Side-chain swaps in a nanobody directed at a PPM-type phosphatase domain

The target is a PPM-type phosphatase domain-containing protein from unclassified Candidatus Epulonipiscium. The sequence used here may represent a single domain of that protein.

Target sequence: MILVSYGKVDIGLIRKTNQDNIFICDTNIGALSNLYIVADGMGGLANGDRASQTAISEFVKYIKDLEDVVLTTPEQIINFLRRGVNHTNYILYKKSKELFGIDGMGTTFTAATIIGNYIYISHVGDSRAYAINKRHIIQLTIDHSLVQEMYQNGLIALDEMSTHPMGHMITRAIGTSEITKIDNFMYELVDVDYILLCSDGVTRMLTDDELFTIITKFQNNTLEKLVDNIIYNANLNGGHDNIALIMLANLEVN

The binder is a nanobody (VHH) of 119 residues, with this starting sequence: QVQLVESGGGVVQPGRSLRLSCAASGFITRSDLMGWYRQAPGKQRELVAYIFLELGEIRYADSVKGRFTISRDNSKNTMYLQMNSLKPEDTAVYYCARDDRPDRIVHYWGQGTQVTVSS

Predicted structure:
Amino acid sequence: MILVSYGKVDIGLIRKTNQDNIFICDTNIGALSNLYIVADGMGGLANGDRASQTAISEFVKYIKDLEDVVLTTPEQIINFLRRGVNHTNYILYKKSKELFGIDGMGTTFTAATIIGNYIYISHVGDSRAYAINKRHIIQLTIDHSLVQEMYQNGLIALDEMSTHPMGHMITRAIGTSEITKIDNFMYELVDVDYILLCSDGVTRMLTDDELFTIITKFQNNTLEKLVDNIIYNANLNGGHDNIALIMLANLEVN
Amino acid sequence: QVQLVESGGGVVQPGRSLRLSCAASGFITRSDLMGWYRQAPGKQRELVAYIFLELGEIRYADSVKGRFTISRDNSKNTMYLQMNSLKPEDTAVYYCARDDRPDRIVHYWGQGTQVTVSS
């Protein structure tokens, strides 16, 4: 069976440029069985769009250049992804310095691959990955955001996170520093109907409960209609930021 | 280029006080967030306190509420952390930090100052 995916970017209602980018490959790419990426670019007009696009291009190049790598254990897969994101961060950092002599051109970066009955995620920033079934939506990543740190350290309550005025501030990105800490996740795909990767243009406009409601309402529709309805509702709730998402289905164990 | 320099660390007995300073130099076009972090040996860096300048909001981690006070002196471009009733668990390297918009990332960090609370 082949994974089924659909992804889309939307400028939103407020921003004048789109600095979000996605990558989708449902079939073999290098030594991986598939690859999915969401990147949310930051900086001025040209810098942010260039940052997310370059990050994706450099990471995909890394994957393709190392097609002979041995990926038979979870540790090998995790380390391969981590090294790829480290490489991408360094290249983006160097290009930022060479082209502009600036700090602060960068992007969030969330990359996922499904191998066997597991999803592997390498993550920097406040884009998210979710697992969804008929009863639950569960966030698989942890936001590298100021509000996440404030909550984890007891500065705000859980219910303050979604409404905090500084909810847009992140604590990690790729390309802004020579080194950044990368989170890696591995999850078994048991009782999972969908995987969603998205930028904060979705999650700032829609709560997890709202997102779950949309997904379950449209689950008998095509992935395209499901994705379009998520974008529609994010824009209906304000459309404050660029929107990027990828929905994955056909996650059955063989 | 913004540089942050922490000072005021040292070795103190439990129950005593220290005042940390964070002096900023260089051009600061915009700064909405100023804060203090700490990192104990073998632990992850944690947020201690912050000021949102535009909002006028000050927040503290639960572990330091009522004991620590963050403040600033705009005439000296300096932020302070008054640390009272110090405990051994407050032992850490303390860092000041500031944001850099439009990047929407906390970007500038000091080199840190050591605080050791022991008898």
């Amino acid at each position: 069976m082949i994974l089924v995916s659909y992804g889309k970017v939307d400028i939103g209602l407020i921003r004048k440029t789109n600095q979000d980018n996605i990558f989708i490959c449902d079939t073999n790419i290098g030594a991986l069985s598939n690859l999915y990426i969401v990147a949310d670019g930051m900086g001025g007009l040209a810098n942010g769009d260039r940052a997310s696009q370059t990050a994706i291009s450099e990471f995909v190049k890394y994957i393709k250049d190392l097609e002979d790598v041995v990926l038979t254990t979870p540790e090998q897969i995790i380390n391969f992804l981590r090294r790829g994101v480290n490489h991408t961060n360094y290249i983006l950092y160097k290009k930022s310095k060479e082209l502009f002599g600036i700090d602060g051109m960068g992007t969030t970066f969330t990359a996922a691959t499904i191998i066997g009955n597991y999803i592997y995620i390498s993550h920097v920033g406040d884009s998210r990955a979710y697992a969804i079934n008929k009863r639950h939506i569960i966030q698989l990543t942890i936001d590298h955001s100021l509000v996440q740190e404030m909550y984890q350290n007891g500065l705000i309550a859980l219910d303050e996170m979604s409404t905090h005025p500084m909810g847009h501030m992140i604590t990690r990105a790729i390309g802004t520093s020579e080194i950044t800490k990368i989170d890696n996740f591995m999850y078994e795909l048991v009782d999972v109907d969908y995987i969603l990767l998205c930028s904060d243009g979705v999650t700032r406009m829609l709560t997890d409960d709202e997102l779950f409601t949309i997904i379950t309402k449209f689950q008998n529709n095509t992935l395209e209609k499901l994705v379009d309805n998520i974008i529609y509702n994010a824009n209906l709730n304000g459309g404050h930021d660029n929107i990027a998402l990828i929905m994955l289905a056909n996650l059955e164990v063989n | 280029q913004v540089q942050l320099v922490e000072s005021g660390g040292g070795v103190v007995q439990p129950g005593r006080s220290l005042r940390l300073s964070c002096a900023a130099s260089g051009f600061i076009t915009r700064s909405d967030l100023m804060g203090w972090y700490r990192q104990a040996p073998g632990k992850q860096r944690e947020l201690v306190a912050y000021i949102f300048l535009e909002l006028g909001e000050i927040r503290y981690a639960d572990s330091v509420k009522g004991r620590f006070t963050i403040s600033r002196d705009n005439s000296k471009n300096t932020m302070y952390l008054q640390m009272n009733s110090l405990k051994p668990e407050d032992t850490a390297v303390y860092y000041c930090a500031r944001d850099d918009r439009p990047d929407r990332i906390v970007h500038y960090w000091g080199q840190g100052t050591q605080v050791t609370v022991s008898s």

Residues are numbered sequentially along each chain, without an antibody numbering scheme. All structures and binding outcomes described here come from computation, and none has been measured.

The site on the target combines charged and nonpolar surface. D40, on a strand, forms an acidic cluster with D126 in a loop and D200 in a helix, close to M42 and G43. A helix carrying L146, E149, M150 and N153 leads into a loop containing G154 and L155, with E160 a little further on. Another loop stretch, from H164 to A173, offers both side chains and backbone groups to a partner.

In the starting model, the nanobody's CDR3 reaches the acidic cluster and target residues H168 to A173. CDR2 lies against the surface around M150, L155 and M166, CDR1 meets L146, and framework residues cover the region from E149 to L155. Each variant below makes one swap in the current lead, meaning the best design up to that point, and is compared with it. Swaps always refer to nanobody residues.

1. R59Y, in CDR2, is predicted to destabilize the complex. In the starting design, R59 forms a salt bridge with target E160, hydrogen-bonds to the backbone of L155 and rests against that leucine. The variant cannot be placed reliably on the target, so the tyrosine's contacts are unknown. A neutral ring cannot form the salt bridge, which probably contributes to the loss. The starting design remains the current lead.

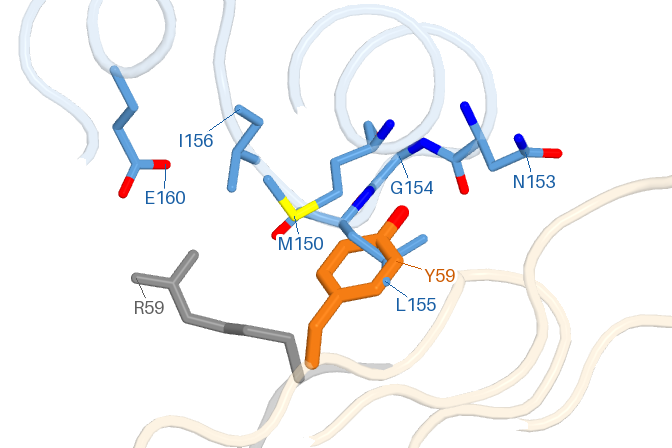
R59Y laid onto the earlier design's pose, with the old side chain in gray, the new one in orange and target residues, including M150, L155 and E160, in blue. Dashes in these pictures mark polar contacts in a single prediction; the text goes by what most predictions agree on, which may be fewer bonds.

2. The CDR2 swap F52N gives a poorer predicted binder. F52 lies against target L146, M150, H164 and M166, a mostly nonpolar group that suits an aromatic ring. No dependable binding geometry emerges with the smaller, polar asparagine. The ring's packing may matter to the way this particular design sits on the target, and the swap is set aside.

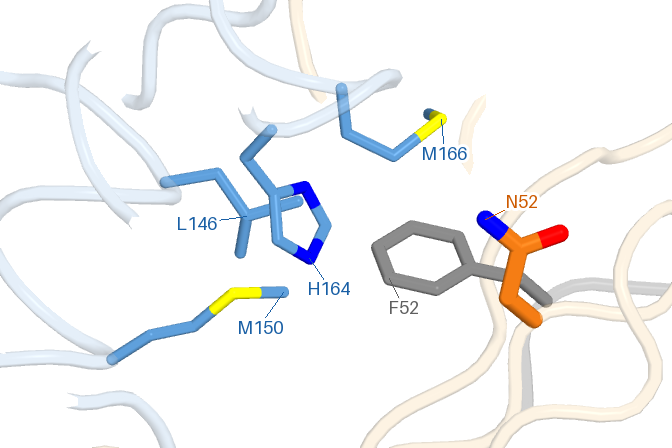
F52N, shown with target L146, M150, H164 and M166.

3. With V106A, in CDR3, the modelled interaction gets weaker. V106 makes a backbone-to-backbone hydrogen bond with target I170, while the alanine variant's position on the target is uncertain. Alanine has the same backbone groups, so that bond alone does not explain the result. Valine's greater bulk may help to hold the loop in shape. The current lead keeps V106.

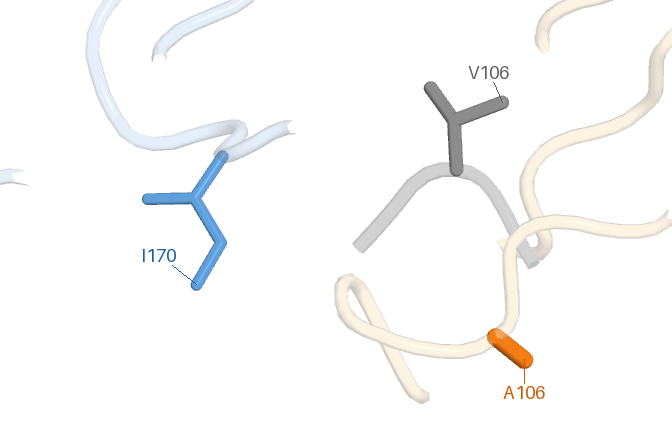
V106A laid onto the earlier design's pose, beside target I170.

4. R59S, in CDR2, brings a predicted loss and is not kept. It removes the arginine that pairs with target E160 and bonds to the backbone of L155, and the model finds no convincing arrangement for the variant. Serine can donate a hydrogen bond, but it is short and uncharged. As both a large and a small neutral residue fare worse, size alone seems unlikely to be the requirement.

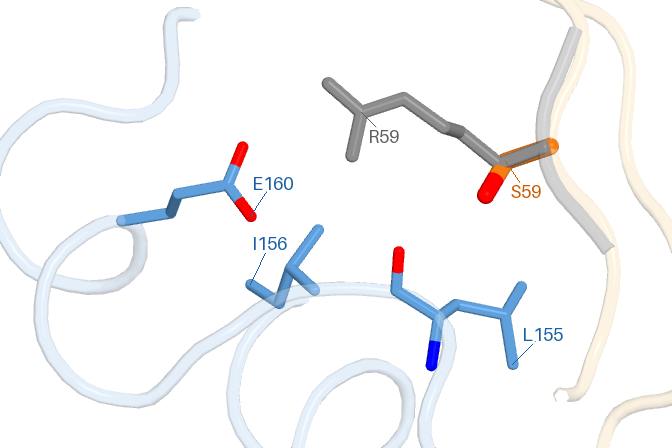
R59S superimposed on the earlier design's pose, with target L155, I156 and E160.

5. E57N, also in CDR2, makes the nanobody a poorer predicted binder. E57 only grazes target H164, and the asparagine variant has no trustworthy placement. The swap removes a negative charge and shortens the side chain, but so faint a contact does little to explain the outcome. E57 stays.

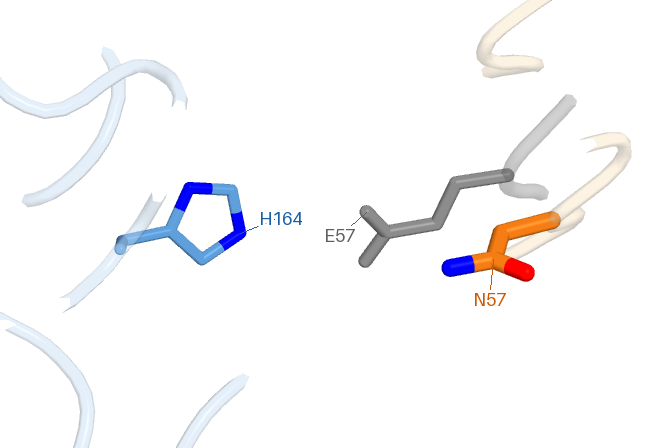
E57N, shown next to target H164.

6. In CDR3, R104D is predicted to destabilize the complex. R104 forms salt bridges with target D40, D126 and D200 and lies against M42 and H168. It also hydrogen-bonds to the backbone of H168, and its own backbone pairs with that of I170. The variant's binding mode is unresolved, but an aspartate here would presumably be repelled by the acidic cluster. The current lead is unchanged.

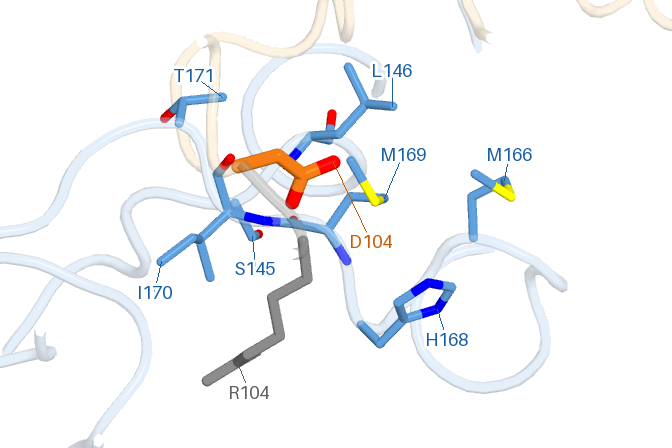
R104D laid onto the earlier design's pose, with target residues including H168, M169, I170 and T171.

7. P102E, in CDR3, brings a predicted gain. P102 has no consistent contact with the target, and E102 merely brushes target G43. Elsewhere, the hydrogen bond from nanobody Y37 to target E149 disappears, as does the backbone bond between nanobody V106 and target I170. These contacts do not account for the improvement. One possibility is that replacing the rigid proline lets CDR3 adopt a more favorable shape. The variant becomes the current lead.

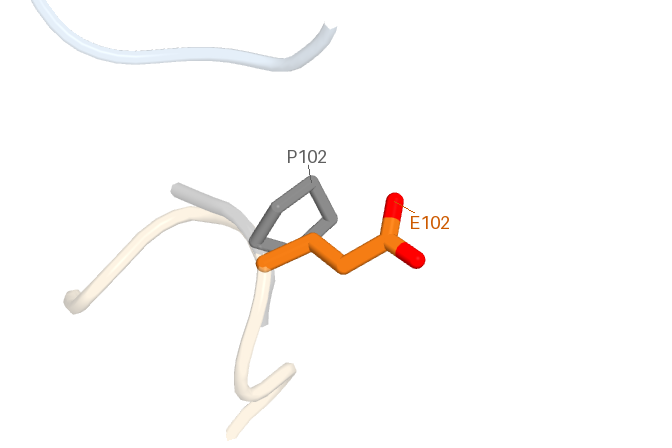
P102E, with no target residue near enough to be drawn.

8. With the CDR2 swap Y50R, the modelled interaction gets much weaker. In the current lead, Y50 rests on target L155, whereas the arginine variant cannot be positioned with confidence. A flexible, charged side chain is probably a poor substitute for a ring on this hydrophobic surface, since burying a charge without a partner is costly. Y50 is retained.

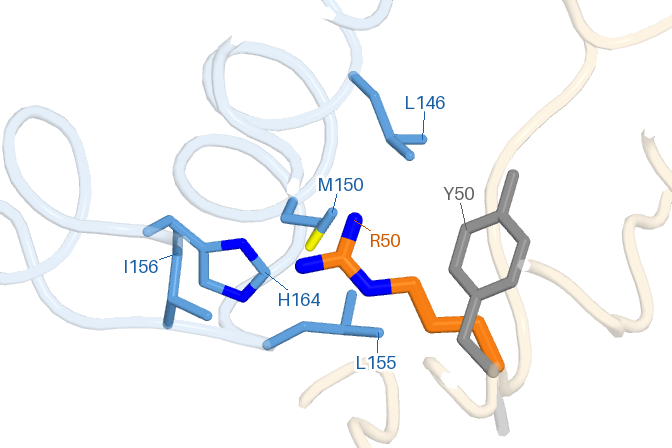
Y50R placed on the earlier design's pose, with target residues including L146, M150 and L155.

9. D32F, in CDR1, leaves predicted binding about the same. D32 sits against target M166, and the phenylalanine makes no lasting contact with the target. Although an aromatic ring can pack well with methionine, adding one nearby does not ensure that the two meet. The position appears to contribute little with either residue, and the swap is not carried forward.

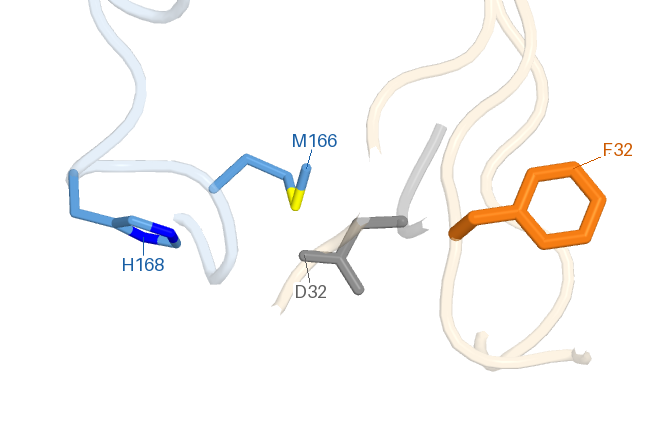
D32F, shown with target M166 and H168.

10. The CDR3 variant R104Q is a poorer predicted binder. In the current lead, R104 still pairs with target D40, D126 and D200 and bonds to the backbone at H168 and I170. The modelled glutamine complex is too uncertain for contacts to be assigned. Glutamine brings no negative charge, so the result suggests that avoiding repulsion is insufficient and that the cluster favors a positive partner. R104 stays.

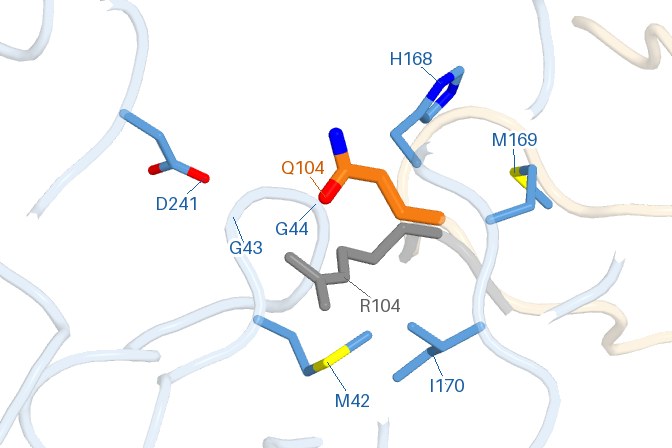
R104Q among target residues including M42, G43, H168 and I170.

11. I105P, in CDR3, produces a large predicted loss and is dropped. I105 lies along target I170, T171 and R172, and no reliable pose is obtained with proline. Proline offers less hydrophobic reach, lacks a backbone NH and restricts the chain's geometry. It may therefore both reduce local packing and displace the neighboring nanobody residue R104.

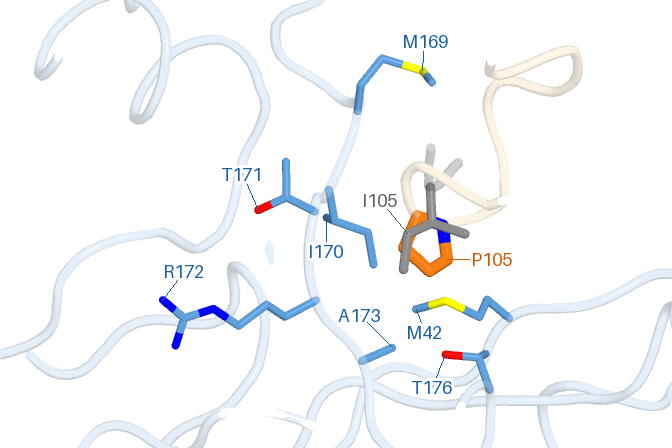
I105P, with target residues including M42, I170, T171 and R172.

12. R59Y, now made in the design carrying P102E, is predicted to destabilize the complex severely. Here too, the CDR2 arginine pairs with target E160 and holds L155 through packing and a hydrogen bond to its backbone. The tyrosine variant again lacks a well-defined placement. The change in CDR3 does not seem to have eased the dependence on these contacts, and the current lead keeps R59.

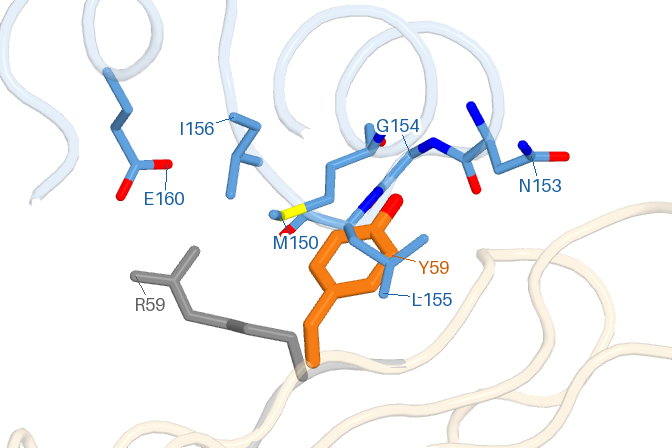
R59Y laid onto the earlier design's pose, near target residues including G154, L155 and E160.

13. R104S, in CDR3, yields a far poorer predicted binder. The swap removes the side chain that bridges to target D40, D126 and D200, at a position that also bonds to the backbone of H168 and I170. Where the variant would sit is unclear. Aspartate, glutamine and serine all lack arginine's positive charge and full reach, which is the simplest reading of their shared losses. The swap is discarded.

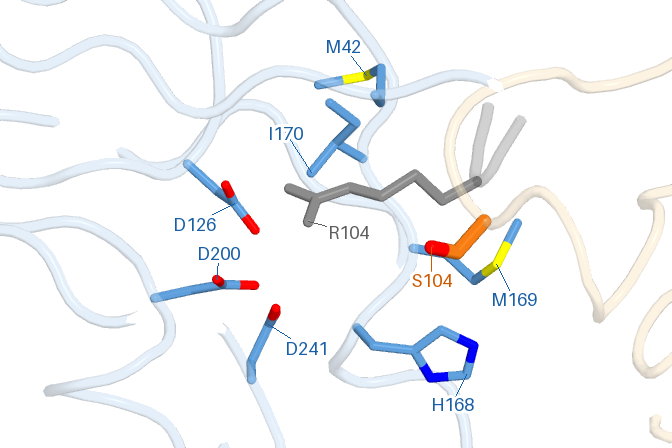
R104S, with target residues including D126, H168, I170 and D200.

14. The CDR2 swap F52N, now made alongside P102E, is predicted to stabilize the complex. In the current lead, F52 packs only against target M166, and N52 retains just a glancing contact with it. Meanwhile, nanobody Y37 regains its hydrogen bond to target E149, and nanobody E57 forms one to target H164. The same swap is a predicted loss in variant 2, where the ring has broader contacts, and the two backgrounds differ only by P102E. A plausible inference is that the ring now contributes less, so that a smaller residue costs little and lets nearby polar groups engage. This variant, carrying P102E and F52N, becomes the current lead.

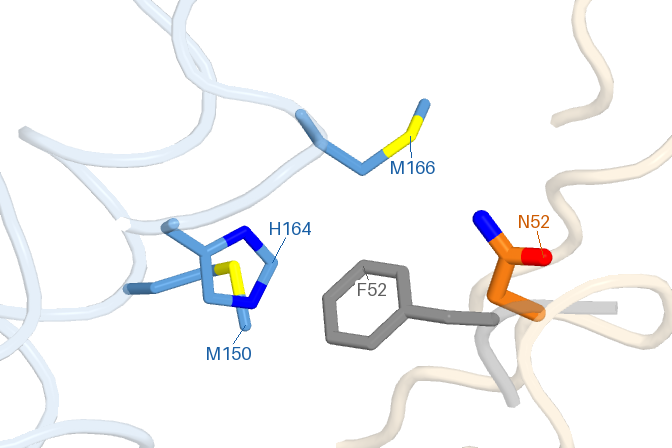
F52N, shown with target M150, H164 and M166.

15. R59M, in CDR2, makes the modelled interaction much weaker. The arginine still engages target L155 and E160 as before, while the methionine variant settles into no credible binding mode. Methionine resembles arginine's long nonpolar stem but lacks its charged, hydrogen-bonding tip. Taken with the tyrosine and serine variants, this points to the tip as the important feature. R59 is kept.

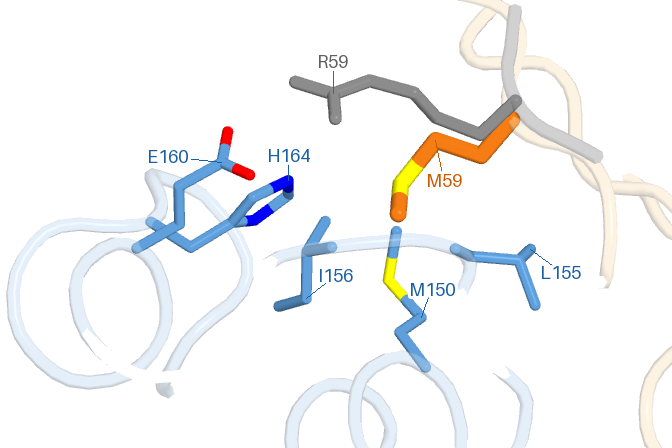
R59M superimposed on the earlier design's pose, with target residues including M150, L155 and E160.

16. V106F, in CDR3, gives a better predicted binder. V106 makes only marginal contact with target M169 and I170, and F106 is similarly light against L146 and M169. The clearer changes are in the nanobody framework, where L47 now meets target E149 and K65 hydrogen-bonds to the backbone of target G154. The ring may act indirectly by adjusting how the nanobody sits. A preference for hydrophobic bulk would also fit the loss with alanine in the starting design. V106F joins P102E and F52N in the current lead.

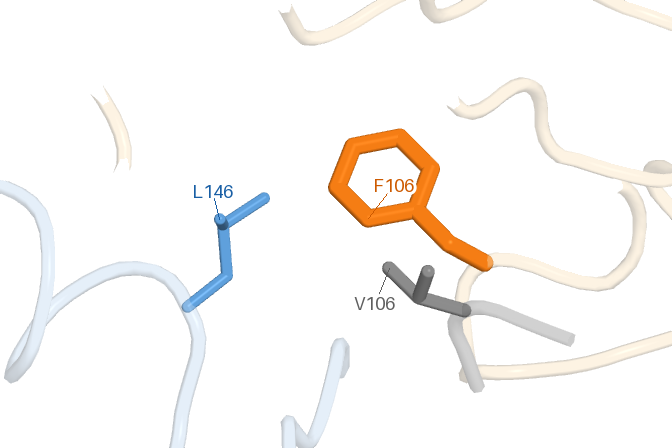
V106F, shown beside target L146.

17. With I105L, in CDR3, the modelled interaction is essentially unchanged. I105 contacts target M42, I170, T171 and R172, and leucine keeps most of these while exchanging R172 for T176. Nanobody R104 gains packing against target I170, and nanobody Y50 loses its contact with target L146. The surface seems to accept either branched aliphatic side chain, in contrast to proline. The current lead retains I105.

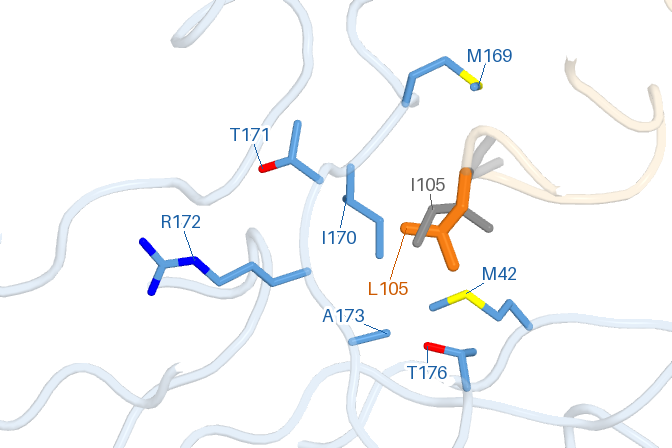
I105L, with target residues including M42, I170, T171, R172 and T176.

The best design overall is variant 16, which carries F52N, P102E and V106F. It is a far better predicted binder than the starting design, although its interface is modelled with only moderate confidence.

Final sequence: QVQLVESGGGVVQPGRSLRLSCAASGFITRSDLMGWYRQAPGKQRELVAYINLELGEIRYADSVKGRFTISRDNSKNTMYLQMNSLKPEDTAVYYCARDDREDRIFHYWGQGTQVTVSS

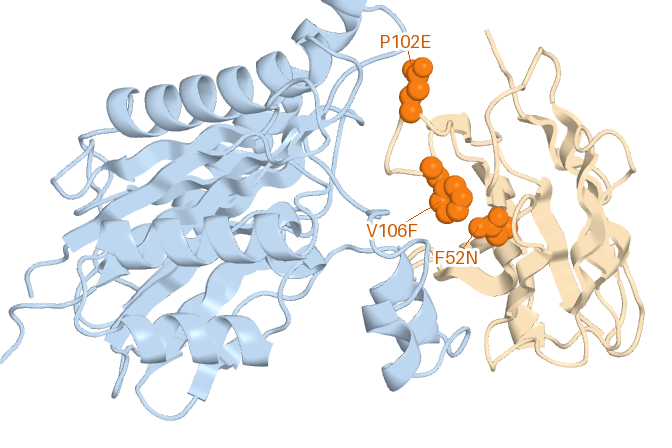
The whole final complex, with the target in pale blue, the nanobody in pale orange and the side chains changed by F52N, P102E and V106F as orange spheres.

The predictions favor a binder anchored by arginines at positions 104 and 59. R104 engages the target's D40, D126 and D200 and the backbone at H168 and I170, while R59 links target E160 with the backbone of L155. Nonpolar packing supports these anchors: nanobody Y50 covers target L146 and M150 in the final model, and either isoleucine or leucine at position 105 suits target M42, I170 and T171. An acidic residue is preferred to asparagine at position 57, where glutamate ultimately bonds to target H164. Framework residues Y37, L47, A61, D62 and K65 meet the target between E149 and L155, though no swap tests their importance.

Positions with little direct contact also matter. The predictions prefer glutamate to proline at nanobody position 102, phenylalanine to valine at 106, and asparagine at 52 only once E102 is present. They argue against neutral or acidic replacements for R104, neutral replacements for R59, arginine at 50, proline at 105 and alanine at 106.